# Mutating a minibinder against a bacterial four helix bundle protein

The starting design is an 82-residue helical minibinder that lies against its target, a bacterial four helix bundle protein, using its second and third helices.

Target sequence: MSESIIGKKSFEFAICIVNFYKRFSSEKKEFILSRQILRSGTSIGANVREALNAQSKMDFIHKLSISQKECDETIYWLELLFATDYISKEEFENLRNQASEILKIIRSIIITTKNKTHNS

Starting binder: QESKAEKLAKKVVKLVLKAIKENGGDFDPFELKFLVIEQTALKLIKQEKKDGDDYGDDEFDEAFEETLEATMDQLEEIFESQ

Predicted starting complex, target first:
Amino acid sequence: MSESIIGKKSFEFAICIVNFYKRFSSEKKEFILSRQILRSGTSIGANVREALNAQSKMDFIHKLSISQKECDETIYWLELLFATDYISKEEFENLRNQASEILKIIRSIIITTKNKTHNS
Amino acid sequence: QESKAEKLAKKVVKLVLKAIKENGGDFDPFELKFLVIEQTALKLIKQEKKDGDDYGDDEFDEAFEETLEATMDQLEEIFESQ
Repeated sequence: MSESIIGKKSFEFAICIVNFYKRFSSEKKEFILSRQILRSGTSIGANVREALNAQSKMDFIHKLSISQKECDETIYWLELLFATDYISKEEFENLRNQASEILKIIRSIIITTKNKTHNS
Repeated sequence: QESKAEKLAKKVVKLVLKAIKENGGDFDPFELKFLVIEQTALKLIKQEKKDGDDYGDDEFDEAFEETLEATMDQLEEIFESQ
């Protein structure tokens, strides 16, 4: 799975999140909310990588489900930062759209994998 | 006429067959299934952006499942003809 689409996209997103954190925390002198989004945003790719190395279907689904939750949490933090005028609409939409794309792919994989529980 | 799902499935099938050929004609069944799922979702996402749409979760999931089914049917037909 070293060349998976979701693996590549989630790592690229993690890079974007790290760079966002550096700029945002420095410019706004805000370190509580920014650390929350840093953790959740980078955890997406970390859990995707664990899923890609899973040794069972159940472990695979479990790790991707964690990534799905981290996507939802990251989107929540982005919405909150936008609603409180900490970030611009452009910054919000850029990161939000990337997270949404990743979330759609993860959800598609989970749904398909669960629907084949009895397939030999 | 050919459904939107069947048209999109043709695009996914072409990518999957190209990947198999580039991998020397041999592909682990799990890796192949995973590739099909990812390409199907990605192609649907790209079509959504091209059309200027933002599907709700249920609408996206339905379109994905329809496209995936069409993709698997077309691949099965191709493999059985060989």

The binder's second helix spans the target's N-terminal residues and the helix running through Ile105, Ile109 and Thr112. Its third helix meets Lys104, Arg107, Ser108 and Ile111 of that same target helix.

All structures and binding effects here are computed, not measured, and may be mistaken. Each variant carries one mutation and is compared with the incumbent, the best design up to that point. Mutated residues belong to the binder, and the residues they touch belong to the target.

## 1. Tryptophan in place of Phe64

Phe64, in the third helix, rests against the target's Ser108. What does a larger ring do here?

Result: Predicted affinity falls sharply. Trp64 keeps the Ser108 contact and adds a hydrogen bond to Thr112, so the contacts do not explain the loss. The double ring may be too bulky.

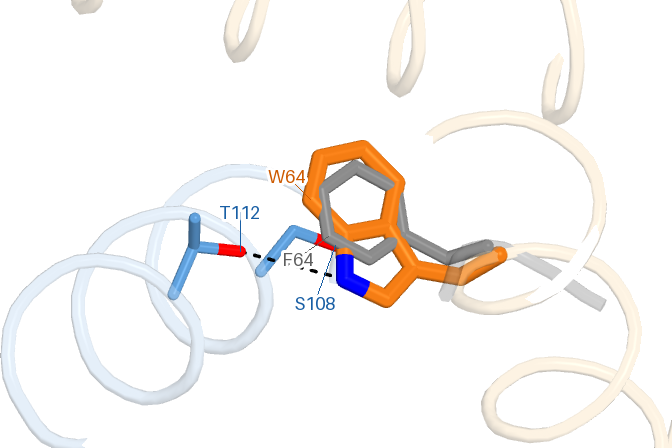
Tryptophan in place of Phe64 beside Ser108 and Thr112, with the old side chain gray, the new one orange and target residues blue. Dashes in these pictures mark polar contacts in a single prediction; the text counts only contacts that most of the models share.

## 2. Arginine in place of Glu48

Glu48, in the second helix, forms a salt bridge with the target's Lys104. How does reversing its charge affect binding?

Result: The variant is predicted to bind worse. Arg48 finds no lasting partner, and probably trades attraction to the lysine for repulsion.

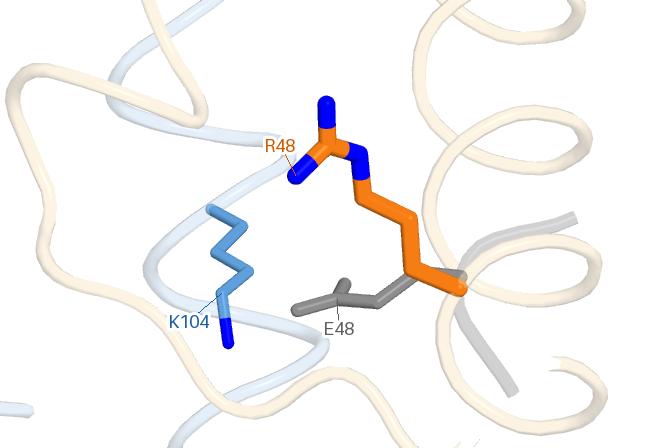
Arginine in place of Glu48, with the target's Lys104.

## 3. Arginine in place of Glu38

Glu38, in the second helix, hydrogen-bonds to the backbone of the target's Ile5 and Ile6 and leans on Ile5. Can arginine serve here?

Result: This mutation is expected to reduce affinity greatly, and the binder can no longer be placed reliably. A carboxylate accepts hydrogen bonds from backbone NH groups, which arginine, a donor, cannot do. That likely removes an anchor.

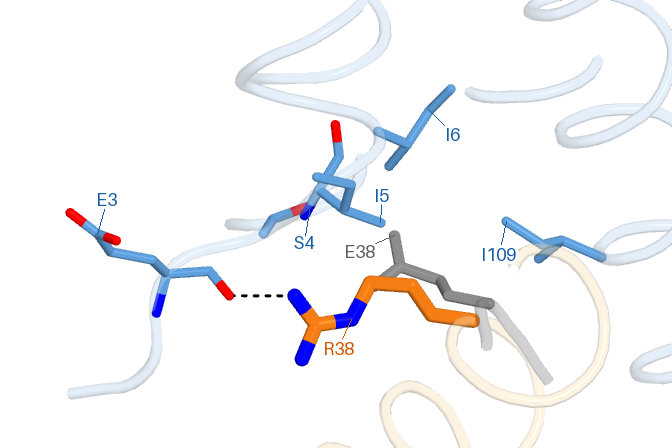
Arginine in place of Glu38, with the target's Glu3, Ser4, Ile5, Ile6 and Ile109.

## 4. Glutamate in place of Phe34

Phe34, in the second helix, sits against the target's Leu52, Phe60 and Ile109. What happens when it becomes an acid?

Result: Predicted affinity falls. Glu34 only grazes the target's Leu52 and Phe60. This nonpolar patch presumably offers a charged group little in return for shedding water.

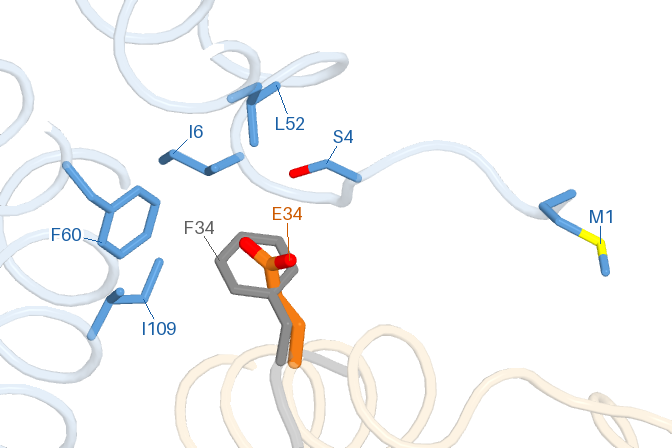
Glutamate in place of Phe34, with target residues including Leu52, Phe60 and Ile109.

## 5. Glutamate in place of Phe60

The binder's own Phe60, in the third helix, lies against the target's Lys104. Would a negative charge suit that neighbour?

Result: The variant is predicted to bind far worse, and its placement becomes uncertain. The ring probably covers the lysine's hydrocarbon stem, a role that an opposite charge does not fill.

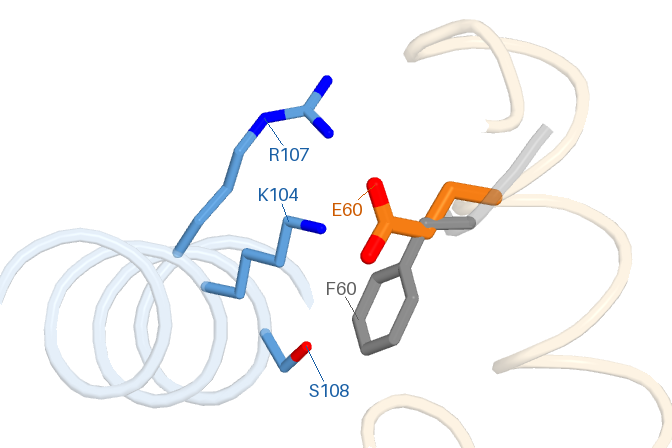
Glutamate in place of the binder's Phe60, with the target's Lys104, Arg107 and Ser108.

## 6. Tyrosine in place of Leu68

Leu68, in the third helix, just brushes the target's Thr112. What follows from putting an aromatic side chain here?

Result: The mutation is expected to enhance affinity, and this variant becomes the incumbent. Tyr68 settles against Thr112, apparently filling a gap. The binder's Lys33 also comes to rest on Thr112, while its Glu69 and Met72 reach His118, so the benefit may extend beyond the ring itself.

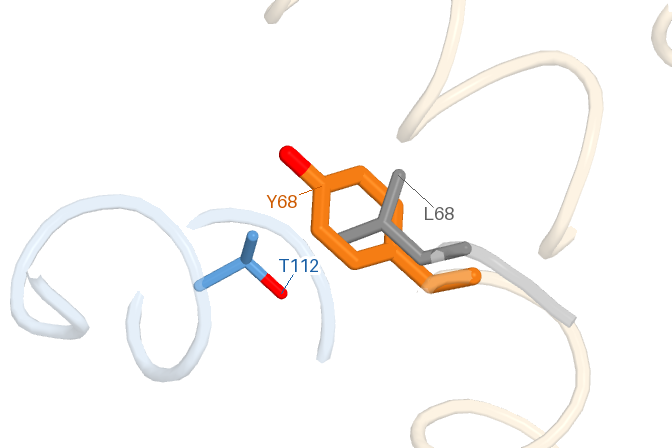
Tyrosine in place of Leu68, with the target's Thr112.

## 7. Lysine in place of Asp73

Asp73, further along the third helix, makes glancing contact with the target's His118. Does its charge matter?

Result: Predicted affinity is about the same, so the incumbent stays. Lys73 has no persistent partner, and the binder's Met72 and Glu76 lose His118. Contacts with this target loop seem to contribute little.

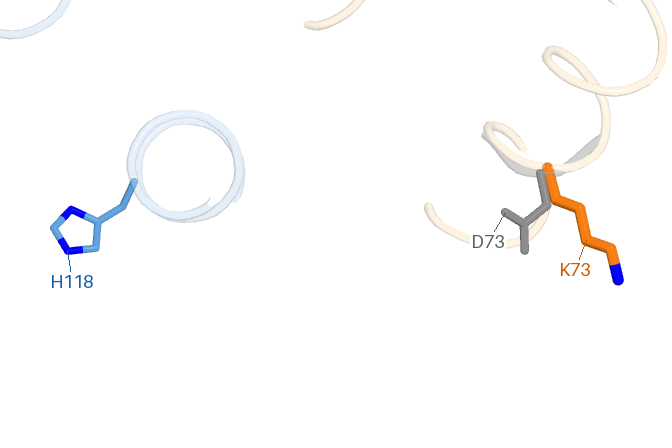
Lysine in place of Asp73, with the target's His118.

## 8. Glutamine in place of Glu31

Glu31, in the second helix, touched the target's Met1 at the start but has no consistent contact in the incumbent. What does neutralizing it do?

Result: The variant is predicted to bind about as well, and is not kept. Gln31 is equally unengaged. The binder's Glu69 and Glu76 lose hydrogen bonds to His118, again at no apparent cost.

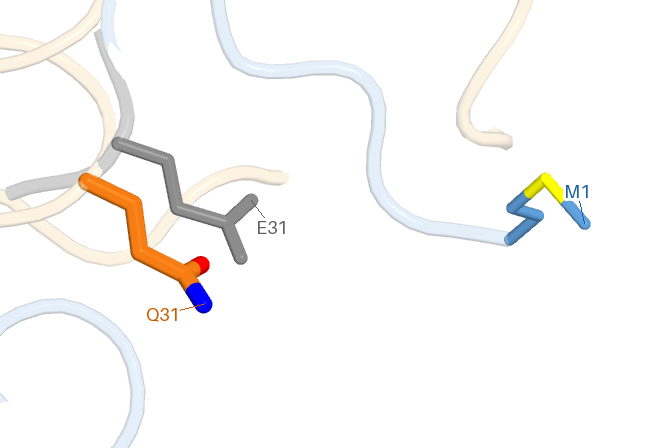
Glutamine in place of Glu31, with the target's Met1.

## 9. Leucine in place of Lys33

Lys33, in the second helix, lies along the target's Thr112 and hydrogen-bonds to the backbone of Thr112 and Asn115. How does a branched, nonpolar residue compare?

Result: Predicted affinity drops steeply, and no dependable binding arrangement emerges. Leucine lacks both the reach and the amino group of lysine, which may be holding this edge of the incumbent in position.

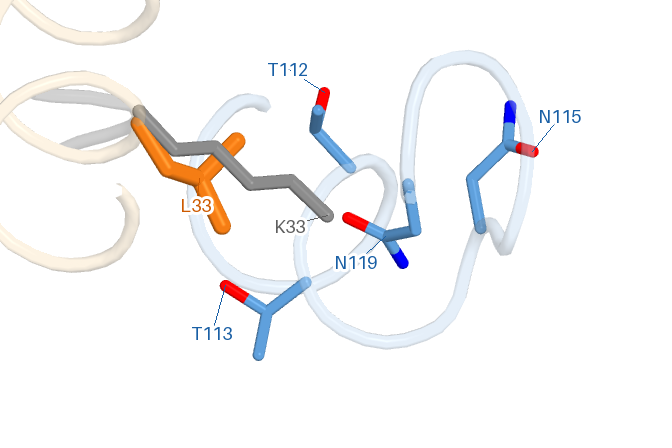
Leucine in place of Lys33, laid onto the earlier design's pose, with the target's Thr112, Thr113, Asn115 and Asn119.

## 10. Methionine in place of Phe60

The binder's Phe60 still rests on the target's Lys104. Can a flexible nonpolar chain stand in for the ring?

Result: A large reduction in affinity is expected. Met60 still touches Lys104, and the binder's Asp61 gains Ile111, but its Lys33 slips off Thr112 and its Lys49 loses a salt bridge to Glu101. The ring's shape may help seat the whole interface.

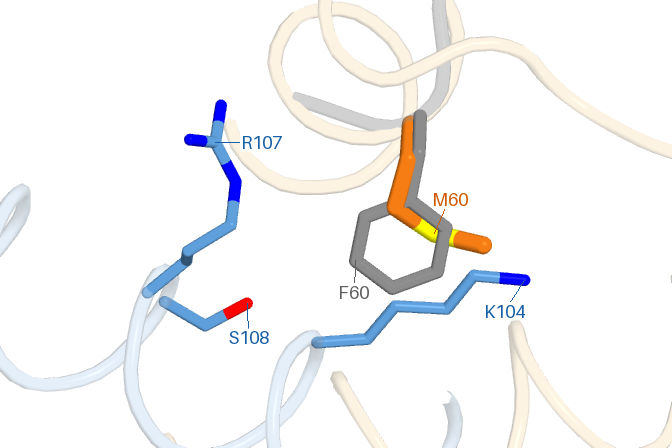
Methionine in place of the binder's Phe60, with the target's Lys104, Arg107 and Ser108.

## 11. Glutamate in place of Ile45

Ile45, in the second helix, nestles among the target's Glu101, Lys104 and Ile105. How does an acid fare in these mixed surroundings?

Result: It is predicted to bind much worse. Glu45 lands beside Glu101 and no longer rests on Lys104 or Ile105, while the binder's Lys49 loses its bridge to Glu101. Repulsion and lost nonpolar contact probably both contribute.

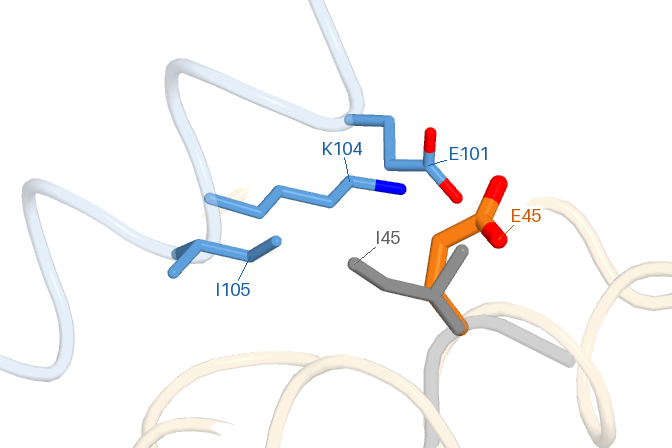
Glutamate in place of Ile45, with the target's Glu101, Lys104 and Ile105.

## 12. Aspartate in place of Phe60

The binder's Phe60 contacts Lys104, with the target's Arg107 nearby. What does a shorter acid do here?

Result: Predicted affinity plunges, and the modelled complex is unreliable. Together with glutamate and methionine, this suggests that the position needs a broad, rigid ring more than a complementary charge.

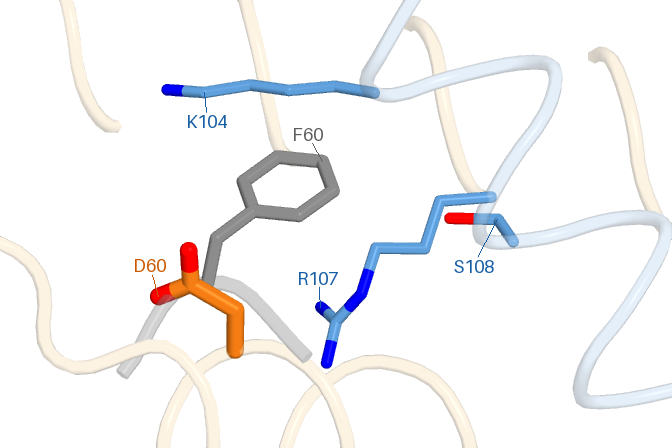
Aspartate in place of the binder's Phe60, with the target's Lys104, Arg107 and Ser108.

## 13. Histidine in place of Phe64

Phe64 remains against the target's Ser108. How does a smaller, more polar ring compare?

Result: This variant is predicted to bind better and becomes the incumbent, carrying Tyr68 and His64. His64 keeps the Ser108 contact, and the binder's Asp61 gains Ile111. A compact polar ring may suit the serine's surroundings, consistent with the predicted penalty for tryptophan.

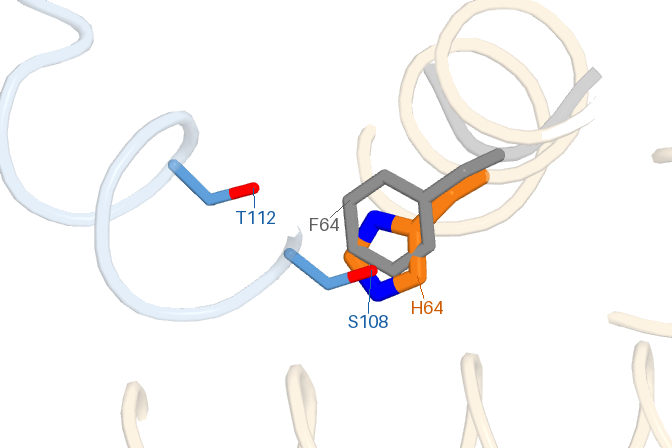
Histidine in place of Phe64, with the target's Ser108 and Thr112.

## 14. Alanine in place of Lys33

Lys33 now rests on the target's Thr112 and hydrogen-bonds to its backbone. What happens when the side chain is cut to a methyl group?

Result: The mutation is expected to reduce affinity severely, and leaves the binder's position in doubt. Alanine removes most of the side chain, so either the lost packing or the lost hydrogen bond could be responsible.

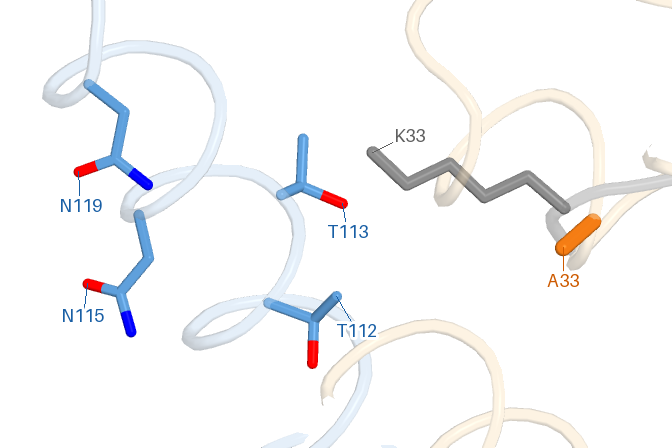
Alanine in place of Lys33, with the target's Thr112, Thr113, Asn115 and Asn119.

## 15. Leucine in place of Phe34

In the incumbent, Phe34 touches the target's Met1, Ser4, Leu52, Phe60 and Ile109. What is the effect of a smaller nonpolar residue?

Result: Predicted affinity rises, and Leu34 joins Tyr68 and His64 in the new incumbent. Leu34 itself contacts only Ile109. The binder's Asn23 gains Met1 and its Leu42 gains Ile105, while its Ile45 leaves Ile105 and its Lys33 loses the bond to Thr112. Leucine may let the helix settle more comfortably while, unlike glutamate, keeping the patch nonpolar.

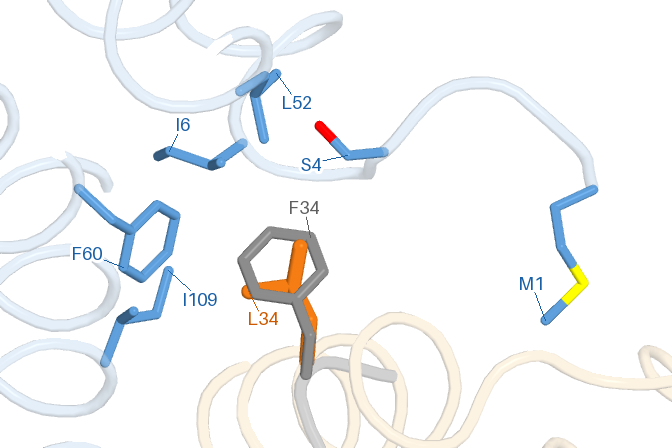
Leucine in place of Phe34, with target residues including Met1, Leu52, Phe60 and Ile109.

## 16. Phenylalanine in place of His64

His64 sits against the target's Ser108. With Leu34 present, how does the original ring perform?

Result: The reversal is predicted to bind worse, so His64 stays. Phe64 still meets Ser108 and the binder's Ile45 regains Ile105, but its Asn23 loses Met1 and its Asp61 loses Ile111. The preference for histidine thus holds with either residue at position 34.

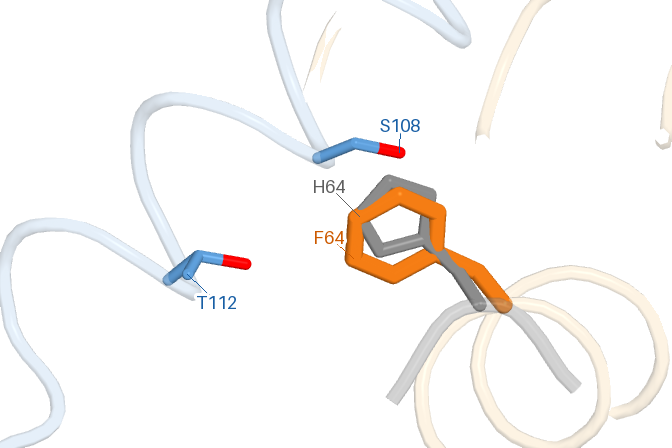
Phenylalanine in place of His64, with the target's Ser108 and Thr112.

## 17. Methionine in place of Lys33

Lys33 now only skims the target's Thr112, Thr113 and Asn119. What does a long, uncharged side chain do here?

Result: Affinity is expected to be essentially unchanged, and the incumbent keeps Lys33. Met33 rests on Thr113, while the binder's Asn23 loses Met1. Methionine may preserve a reach that leucine and alanine lack. Alternatively, the position may matter less now that its hydrogen bond is gone; those two were tried only before Leu34 arrived.

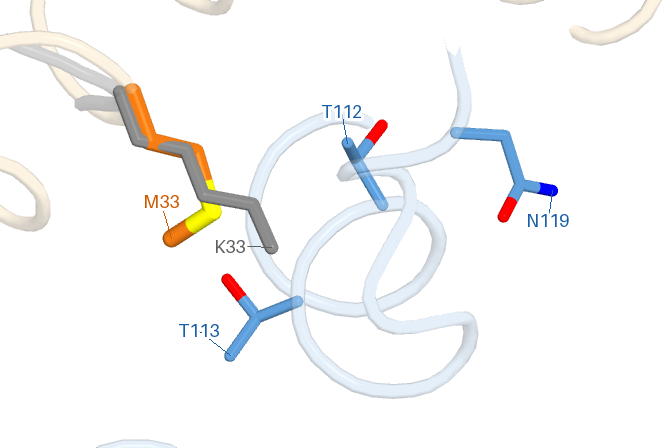
Methionine in place of Lys33, with the target's Thr112, Thr113 and Asn119.

## The resulting design

The best design carries Leu34, His64 and Tyr68. It is predicted to bind far better than the starting design, with a confidently modelled interface.

Final binder: QESKAEKLAKKVVKLVLKAIKENGGDFDPFELKLLVIEQTALKLIKQEKKDGDDYGDDEFDEAHEETYEATMDQLEEIFESQ

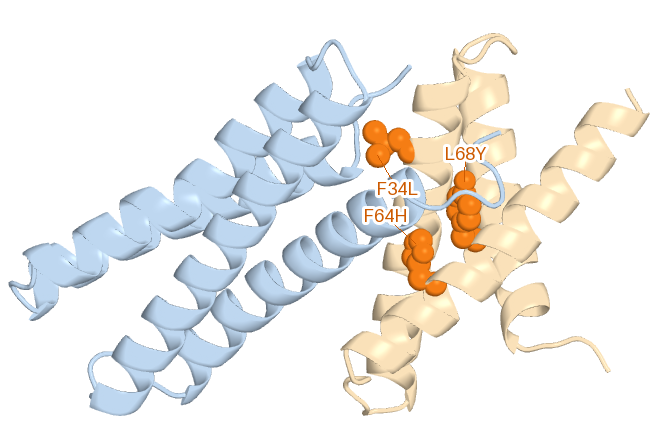
The final complex, with the target pale blue, the binder pale orange and side chains that differ from the start as orange spheres.

## What this target wants from a binder

The predictions favor a largely nonpolar face along the binder's second helix, with Leu34 against the target's Ile109 and Ile45 against Glu101 and Lys104. Binder residues Ile37, Ala41 and Leu42 complete that face, though they were not varied. Acids belong at binder position 38, for the backbone of the target's Ile5 and Ile6, and at 48, for Lys104. The binder's Asp54, Asp57 and Asp61, also untested, add salt bridges to Lys104 or Arg107.

Along the third helix, the predictions favor rings matched to their sites: phenylalanine at 60 over the target's Lys104, histidine at 64 beside Ser108, and tyrosine at 68 against Thr112. A long, unbranched side chain is the safest choice at binder position 33, while 31 and 73 tolerate the changes tried.

They disfavor acids at binder positions 34, 45 and 60, arginine at 38 and 48, methionine at 60 and tryptophan at 64. Leucine and alanine at 33 fare badly in the models where lysine bonds to the target's backbone. Extra contacts alone are a poor guide: tryptophan at 64 adds a hydrogen bond and lowers predicted affinity, whereas leucine at 34 touches less of the target and raises it.